# Fitting a nanobody to an ester cyclase

A phenylalanine offers its greasy ring from one strand of an ester cyclase from Neoroseomonas eburnea. Around it run more strands, lined with hydrophobic side chains and the occasional charge, and this is where our nanobody is modelled to sit. All structures and outcomes here come from computation, and none from measurement.

The target, possibly one domain of the protein: MARIRAAFPDWREEIEEVVFEADRIVVRYVSTGTQDGPFLDRPPSGAKVRVDGISIFRIADGRIAEQWCLIDDLAFFQQIRQGAG

The starting nanobody: QVQLQESGGGLVQAGDSLRLSCAASGRTSEYNIRGWFRQAPGKEREFVAASLLNDYLADSVKGRFTISRNNAKNTVYLQMNSLKPEDTAVYYCVAIDLGYDYDGRLVIPHFYWGQGTQVTVSS

Backbone model:
């Protein structure tokens, strides 16, 4: 698995929303970066990407008991292929 | 790697106010959620309040509790007004450090808990 930071040195996540309800935490976030290195056999493209993500965690006894997540990898790979479309 | 120290718990009467403090030390990420959970006897630990970009409060304490931060002192506060007997619990401060999974693409929270401070509200 390619290391994201090697190809995207400025990779960062911004938290857009956190929702607390009962024993659940929902985090909606956006990951951004610029492809300045090779990634998955693609040369550096200079593509600027914005990738949405959401994670839901259930807390029990002070620990994560369950988690579910969705990350928009299709949009991620499309942006790399098209050079930040 | 985050260490939390709570203070301010105690025994009070219904209607009183109390202010809890939680000082943090150690390394934290850019996105460090600070908050409070509580656990009454025989119950699961439940969410009370959290602060990051916005403040979040459980429905049961809205209008009575306020969370605030002093970033220079790396300290979070829980102001508890109009206390009720049902607020009796051990209050735990928490730091939720949002990091990355193994490949760097999935946000994974890491939980750091204080040892807890007892709040007892008598009628």
């Amino acid at each position: 698995m390619a290391r994201i930071r090697a190809a995207f040195p400025d990779w960062r996540e911004e938290i857009e929303e956190v929702v607390f309800e009962a024993d659940r935490i929902v985090v909606r976030y956006v990951s951004t970066g610029t492809q300045d290195g090779p990634f998955l056999d693609r040369p550096p493209s200079g593509a600027k990407v914005r990738v949405d993500g959401i994670s839901i965690f259930r807390i029990a006894d002070g620990r994560i008991a369950e988690q579910w997540c969705l990350i928009d990898d299709l949009a991620f790979f499309q942006q790399i292929r098209q050079g930040a479309g | 790697q985050v260490q939390l120290q709570e203070s301010g718990g105690g025994l009070v009467q219904a209607g009183d106010s109390l202010r809890l403090s939680c000082a943090a030390s150690g390394r934290t990420s850019e996105y460090n959620i600070r908050g409070w959970f509580r656990q009454a006897p025989g119950k699961e630990r439940e969410f009370v309040a959290a602060s990051l970009l916005n403040d979040y409060l459980a429905d049961s304490v809205k209008g009575r509790f306020t969370i605030s931060r002093n970033n220079a002192k790396n300290t979070v506060y829980l102001q508890m007004n109009s206390l009720k007997p049902e607020d009796t619990a051990v209050y735990y401060c928490v730091a939720i450090d949002l990091g990355y999974d193994y490949d760097g693409r999935l946000v994974i929270p890491h939980f750091y808990w204080g040892q807890g401070t007892q709040v007892t509200v008598s009628s």

Numbering runs sequentially along each chain, without an antibody scheme. Each mutant is made from, and compared with, the best design so far, and only improvements carry forward. Replacements are always in the nanobody.

## 1. What do Trp102 and Met106 do together?

This mutant has tryptophan in place of Tyr102 and methionine in place of Leu106, both in CDR3. The tyrosine rests against the target's Arg3, the leucine against its Cys69 and Ile71.

Result: Predicted binding is essentially unchanged. The tryptophan only grazes the target's N-terminus, and the methionine keeps Cys69 but not Ile71. Neither seems to find a new foothold.

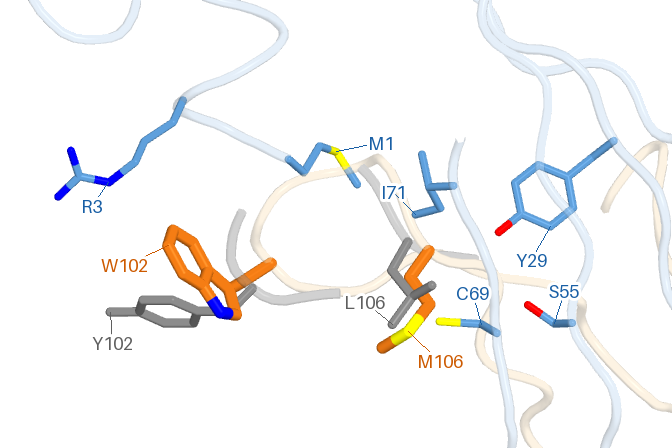
Trp102 and Met106 near target Arg3, Cys69 and Ile71, with old side chains gray, new ones orange and target residues blue. The close-ups each come from a single predicted structure, whose polar contacts are dashed; a bond that most other predictions lack is treated as absent in the text.

## 2. How does tryptophan fare at 108?

Tryptophan goes in place of CDR3's Ile108, which just brushes the target's Gln67.

Result: The mutant is a poorer predicted binder. It has no reliable pose to inspect, though the bulky ring may be hard to accommodate.

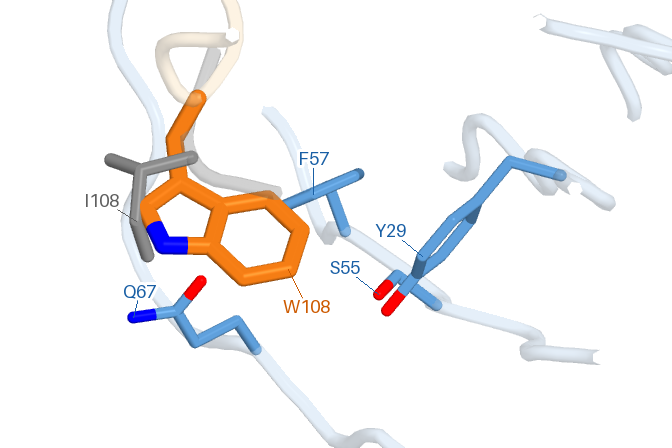
Tryptophan in place of Ile108, with target Phe57 and Gln67.

## 3. What about asparagine at 105?

Arg105 in CDR3 lies against the target's Ile4 and forms a salt bridge with its Asp73. Asparagine takes its place.

Result: The replacement is predicted to diminish binding, and the pose becomes uncertain. A short, neutral side chain plausibly lacks the reach this position needs.

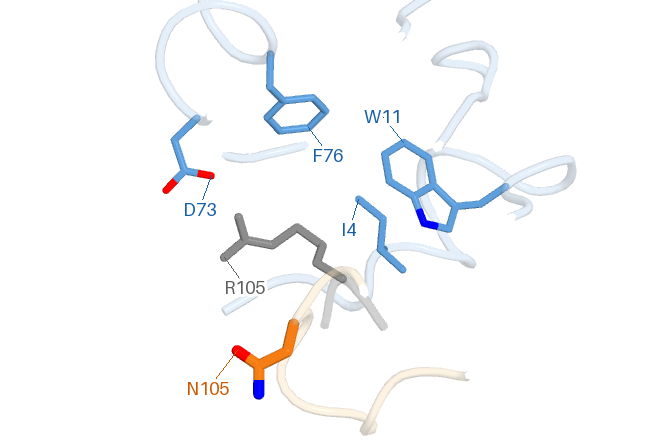
Asparagine in place of Arg105, with target Ile4 and Asp73.

## 4. What happens with phenylalanine at 107?

Next in CDR3 comes phenylalanine in place of Val107, which touches the target's Glu13 and Tyr29.

Result: Predicted binding is reduced. No dependable pose emerges, so crowding by the ring is only a guess.

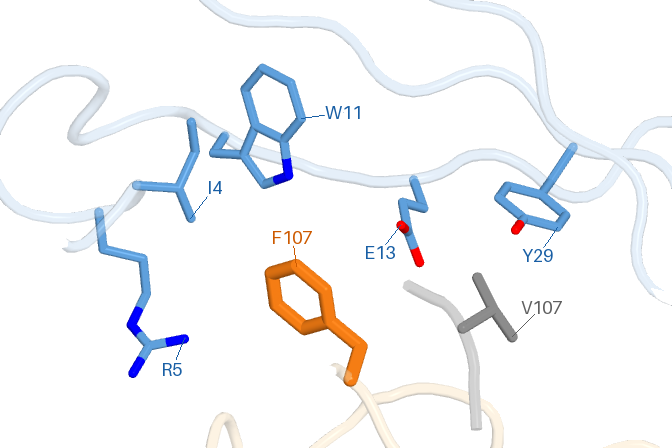
Phenylalanine in place of Val107, laid onto the earlier pose beside target Glu13 and Tyr29.

## 5. How does threonine compare with Tyr100?

CDR3's Tyr100 leans on the target's Trp11 and Glu13. This mutant has threonine in its place.

Result: The replacement is predicted to boost binding, and it is kept. Threonine touches only Glu13, but the nanobody's Val107 gains contact with the target's Ile15 and a backbone hydrogen bond to its Tyr29. A smaller residue may let the loop settle closer.

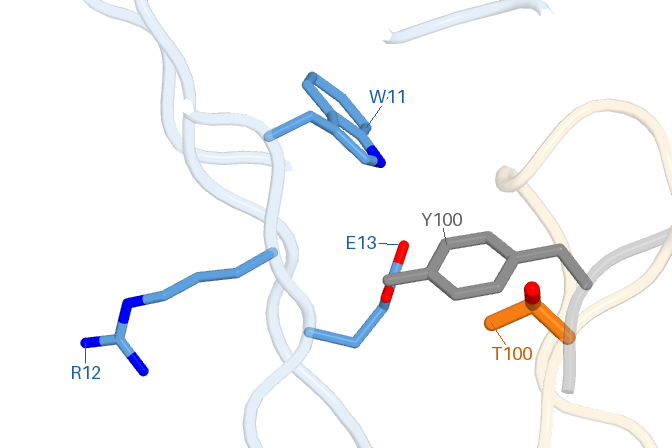
Threonine in place of Tyr100, with target Trp11 and Glu13.

## 6. What does aspartate do at 102?

Aspartate goes in place of Tyr102, whose backbone now hydrogen-bonds with that of the target's Arg3.

Result: This is a better predicted binder, and Asp102 stays. The pose shifts: Asp102 touches the target's Ala2 and pairs with the backbone of Arg3 and Ile4, while the nanobody's Thr100 gains a hydrogen bond to target Glu13. No salt bridge appears at 102, so the benefit probably comes from how the loop sits.

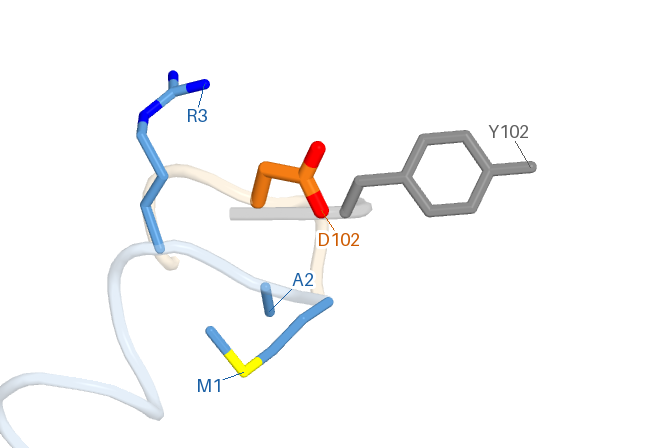
Aspartate in place of Tyr102, with target Met1, Ala2 and Arg3.

## 7. What about Val100 with Gly106?

Valine goes in place of Thr100 and glycine in place of Leu106. The threonine hydrogen-bonds to the target's Arg5 and Glu13. The leucine now nestles among its Glu13, Val27, Tyr29 and Phe57, with backbone hydrogen bonds to Tyr29 and Ser55.

Result: Predicted binding is greatly reduced. Valine still touches Glu13 but has no hydroxyl for hydrogen bonding, and glycine makes only a backbone bond to Glu13. Either loss could be responsible.

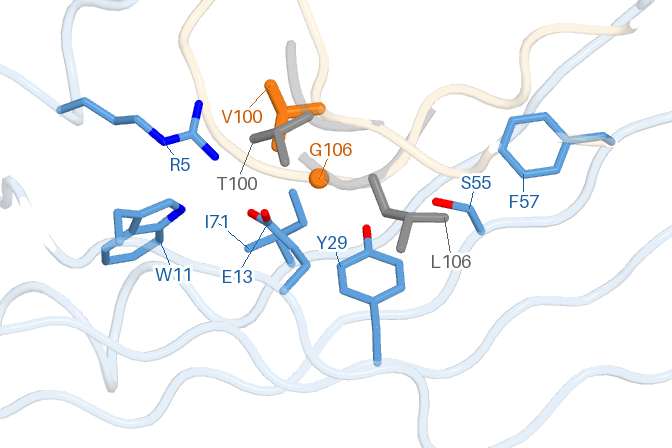
Val100 and Gly106, with target Arg5, Glu13, Tyr29 and Phe57.

## 8. How does alanine fare at 52?

In CDR2, alanine goes in place of Leu52, which only skims the target's Ile15 and Val18.

Result: The mutant is a much poorer predicted binder. Alanine touches Val18, but far away Thr100 and Asp102 lose their hydrogen bonds to target Glu13 and Ile4. The leucine may help position the whole nanobody.

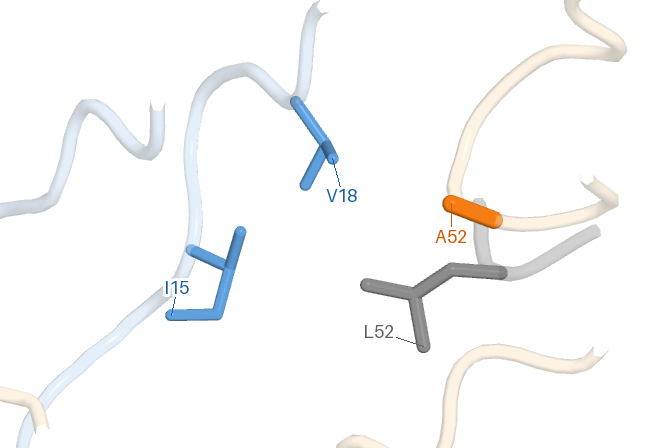
Alanine in place of Leu52, with target Ile15 and Val18.

## 9. What happens with threonine at 101?

CDR3's Asp101 makes only glancing contact with the target's Ile4. Threonine takes its place.

Result: The replacement is predicted to diminish binding sharply. Thr101 finds no lasting contact, and its neighbours Thr100 and Asp102 lose hydrogen bonds to the target, although Arg105 regains its salt bridge to target Asp73. The aspartate perhaps supports the loop's shape.

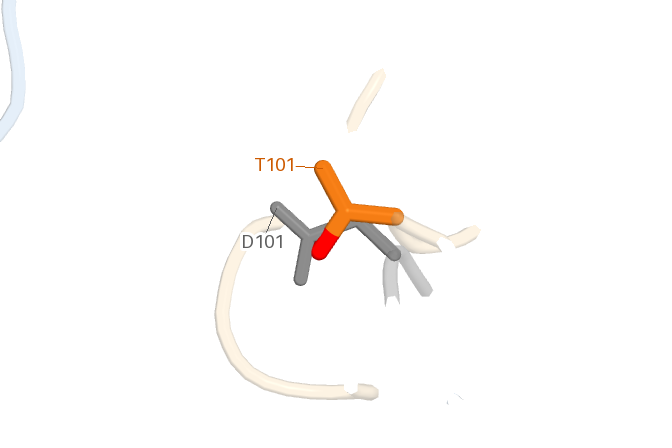
Threonine in place of Asp101, with no target residue close enough to draw.

## 10. What do Lys31 and Leu111 do together?

Lysine goes in place of CDR1's Tyr31, which rests on the target's Ile15. Leucine goes in place of CDR3's Phe111, which touches its Ile59 and Ile64.

Result: Predicted binding is improved, and both replacements carry forward. Lysine hydrogen-bonds to the backbone of Glu13, while leucine keeps both isoleucines and adds the target's Arg63. The nanobody's framework Phe47 also gains a backbone bond to target Ala22. The credit cannot be divided between the replacements.

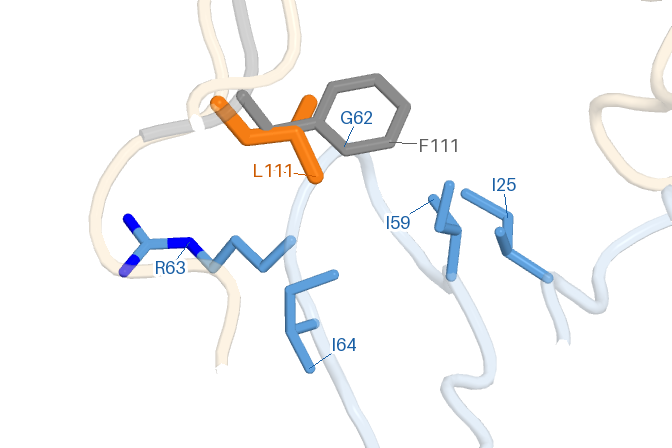
Leucine in place of Phe111, with target Ile59, Arg63 and Ile64.

## 11. What about proline at 105?

Proline goes in place of Arg105, which now lies against the target's Cys69.

Result: This is a poorer predicted binder. The pose moves, proline meets the target's Met1 and Ile71, and the nanobody's Asp102 and Gly104 lose backbone bonds to target Ile4 and Trp11. Like asparagine, proline lacks arginine's reach, and its rigid ring may also distort the loop.

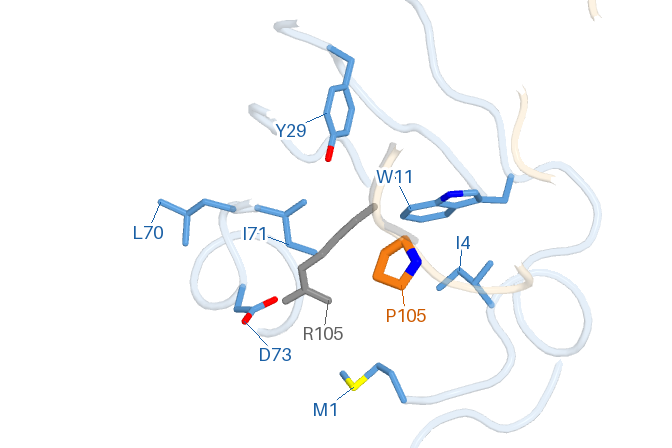
Proline in place of Arg105, with target Met1, Trp11 and Ile71.

## 12. How does methionine compare with Lys31?

Lys31 hydrogen-bonds to the backbone of the target's Glu13. This mutant has methionine in its place.

Result: Predicted binding is reduced. Methionine lies against Glu13 and Ile15, but the hydrogen bond is gone. The two side chains are similarly long, which suggests that lysine's charged tip matters.

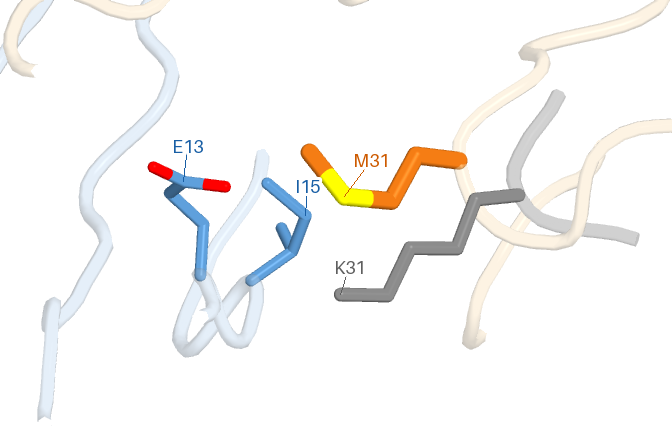
Methionine in place of Lys31, with target Glu13 and Ile15.

## 13. What does phenylalanine do at 33?

Phenylalanine goes in place of CDR1's Ile33, which sits against the target's Phe20.

Result: Predicted binding holds about steady, so Ile33 stays. The ring reaches Val18 as well as Phe20, but either hydrophobic side chain seems adequate.

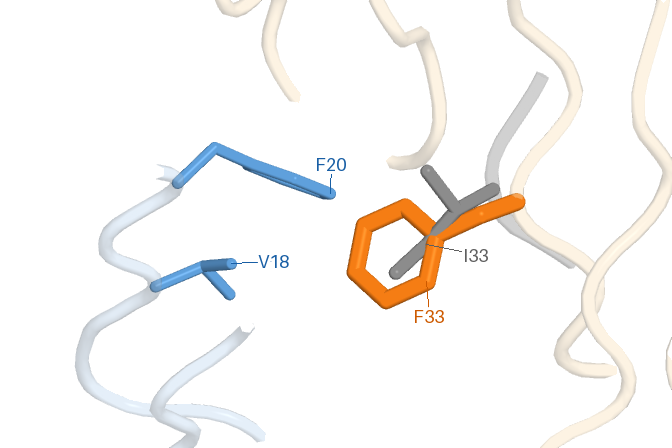
Phenylalanine in place of Ile33, with target Val18 and Phe20.

## 14. How does glycine fare at 109?

Glycine goes in place of CDR3's Pro109, which by now has no consistent contact with the target.

Result: The mutant is a comparable predicted binder and is not kept. Glycine makes no lasting contact either, and proline's stiffness appears dispensable here.

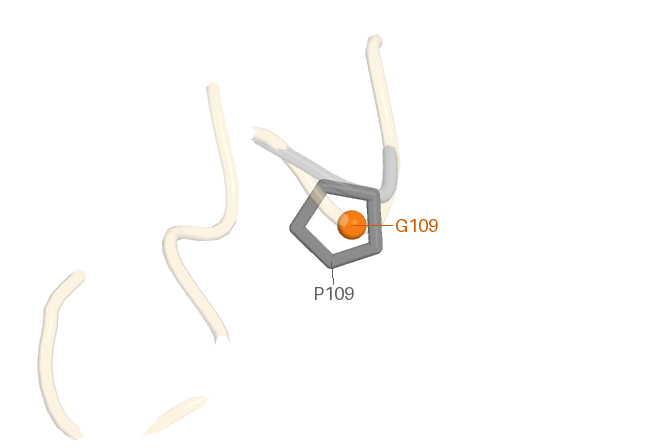
Glycine in place of Pro109, with no target residue close enough to draw.

## 15. What about Phe33 with Asn105?

This mutant combines phenylalanine in place of Ile33 with asparagine in place of Arg105. The old residues touch the target's Phe20 and Cys69, respectively.

Result: The pair is predicted to diminish binding severely. Phe33 again meets Val18 and Phe20, but the pose shifts and Asn105 only brushes the target's Arg5, Trp11 and Glu13. The nanobody's Lys31 and Thr100 both lose their bonds to Glu13. Since Phe33 alone is neutral, asparagine is the likely cause.

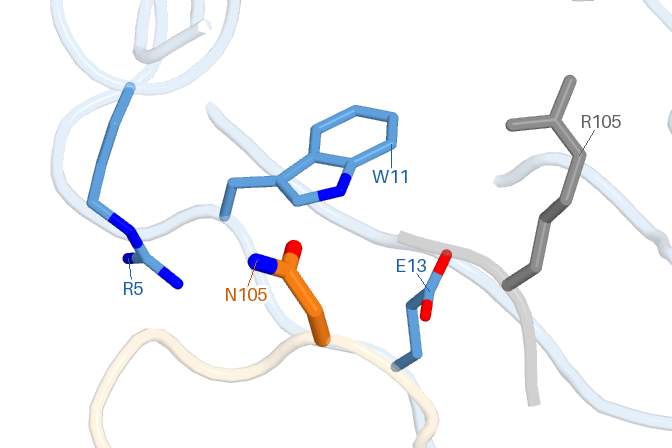
Asparagine in place of Arg105 near target Arg5, Trp11 and Glu13, with the old binder laid onto the new pose.

## 16. What does Ala52 do in this background?

Alanine again goes in place of Leu52, now alongside Lys31 and Leu111. The leucine still only grazes the target's Ile15 and Val18.

Result: Predicted binding is reduced. Alanine touches Val18, and the nanobody's Leu53 and Tyr56 gain contacts with the target. The contacts do not explain this loss.

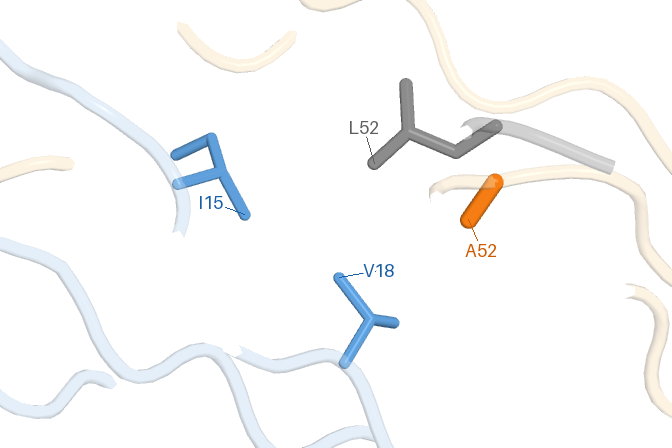
Alanine in place of Leu52, with target Ile15 and Val18.

## 17. What happens with isoleucine at 50?

Isoleucine goes in place of CDR2's Ala50, which sits against the target's Phe20.

Result: The mutant is a poorer predicted binder. Isoleucine still touches Phe20, but the nanobody's Ile33 no longer does, and its Phe47 loses the backbone bond to target Ala22. The extra bulk probably pushes these neighbours away.

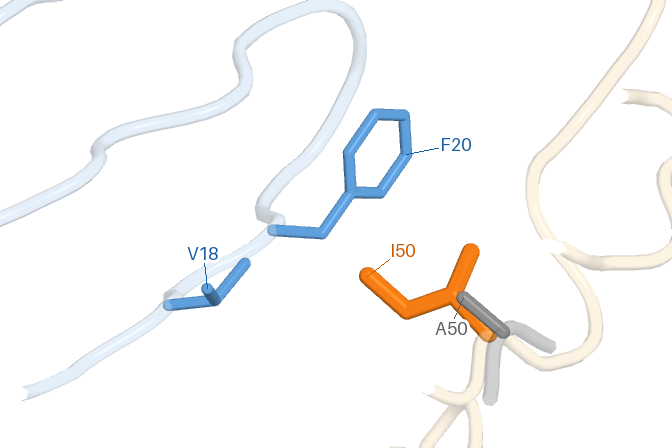
Isoleucine in place of Ala50, with target Val18 and Phe20.

## 18. What do Phe33 and Lys54 do together?

Phenylalanine goes in place of Ile33, beside the target's Phe20, and lysine in place of CDR2's Asn54, which has no stable hold on the target.

Result: Predicted binding is about the same, and neither replacement is kept. Phe33 spans Val18 and Phe20 as before, while lysine finds no steady partner.

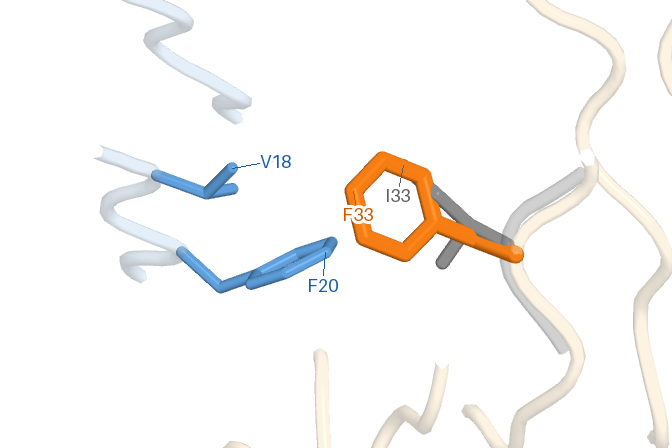
Phenylalanine in place of Ile33, with target Val18 and Phe20.

## What this target wants

The best design overall is mutant 10, carrying Lys31, Thr100, Asp102 and Leu111. It is a far better predicted binder than the start, with a confidently modelled interface.

Its sequence: QVQLQESGGGLVQAGDSLRLSCAASGRTSEKNIRGWFRQAPGKEREFVAASLLNDYLADSVKGRFTISRNNAKNTVYLQMNSLKPEDTAVYYCVAIDLGTDDDGRLVIPHLYWGQGTQVTVSS

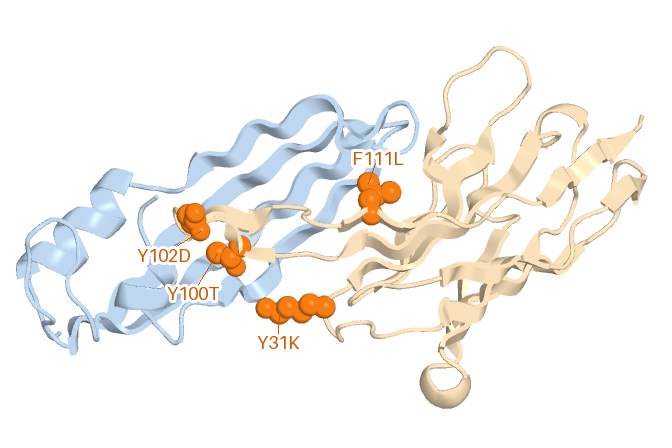
The final complex, with the target pale blue, the nanobody pale orange and side chains that differ from the start as orange spheres.

The predictions favor hydrophobic cover for the target's strands. The nanobody's Ile33, Phe47, Ala50 and Tyr56 surround target Phe20, with a small residue preferred at 50. Its Leu106 sits among target Val27, Tyr29 and Phe57, while Ile108 and Leu111 cover the patch around target Ile64.

At the target's Glu13, they favor hydrogen-bond donors: lysine at 31 and a compact threonine at 100. Towards its N-terminus, they favor aspartate over an aromatic ring at 102, in a loop whose backbone bonds to target Ile4 and Trp11.

The predictions argue against large rings at 107 and 108, at least in the starting pose, and against trading Arg105 for asparagine or proline. They also favor keeping Leu52 and Asp101, which hardly touch the target but may hold other contacts in place.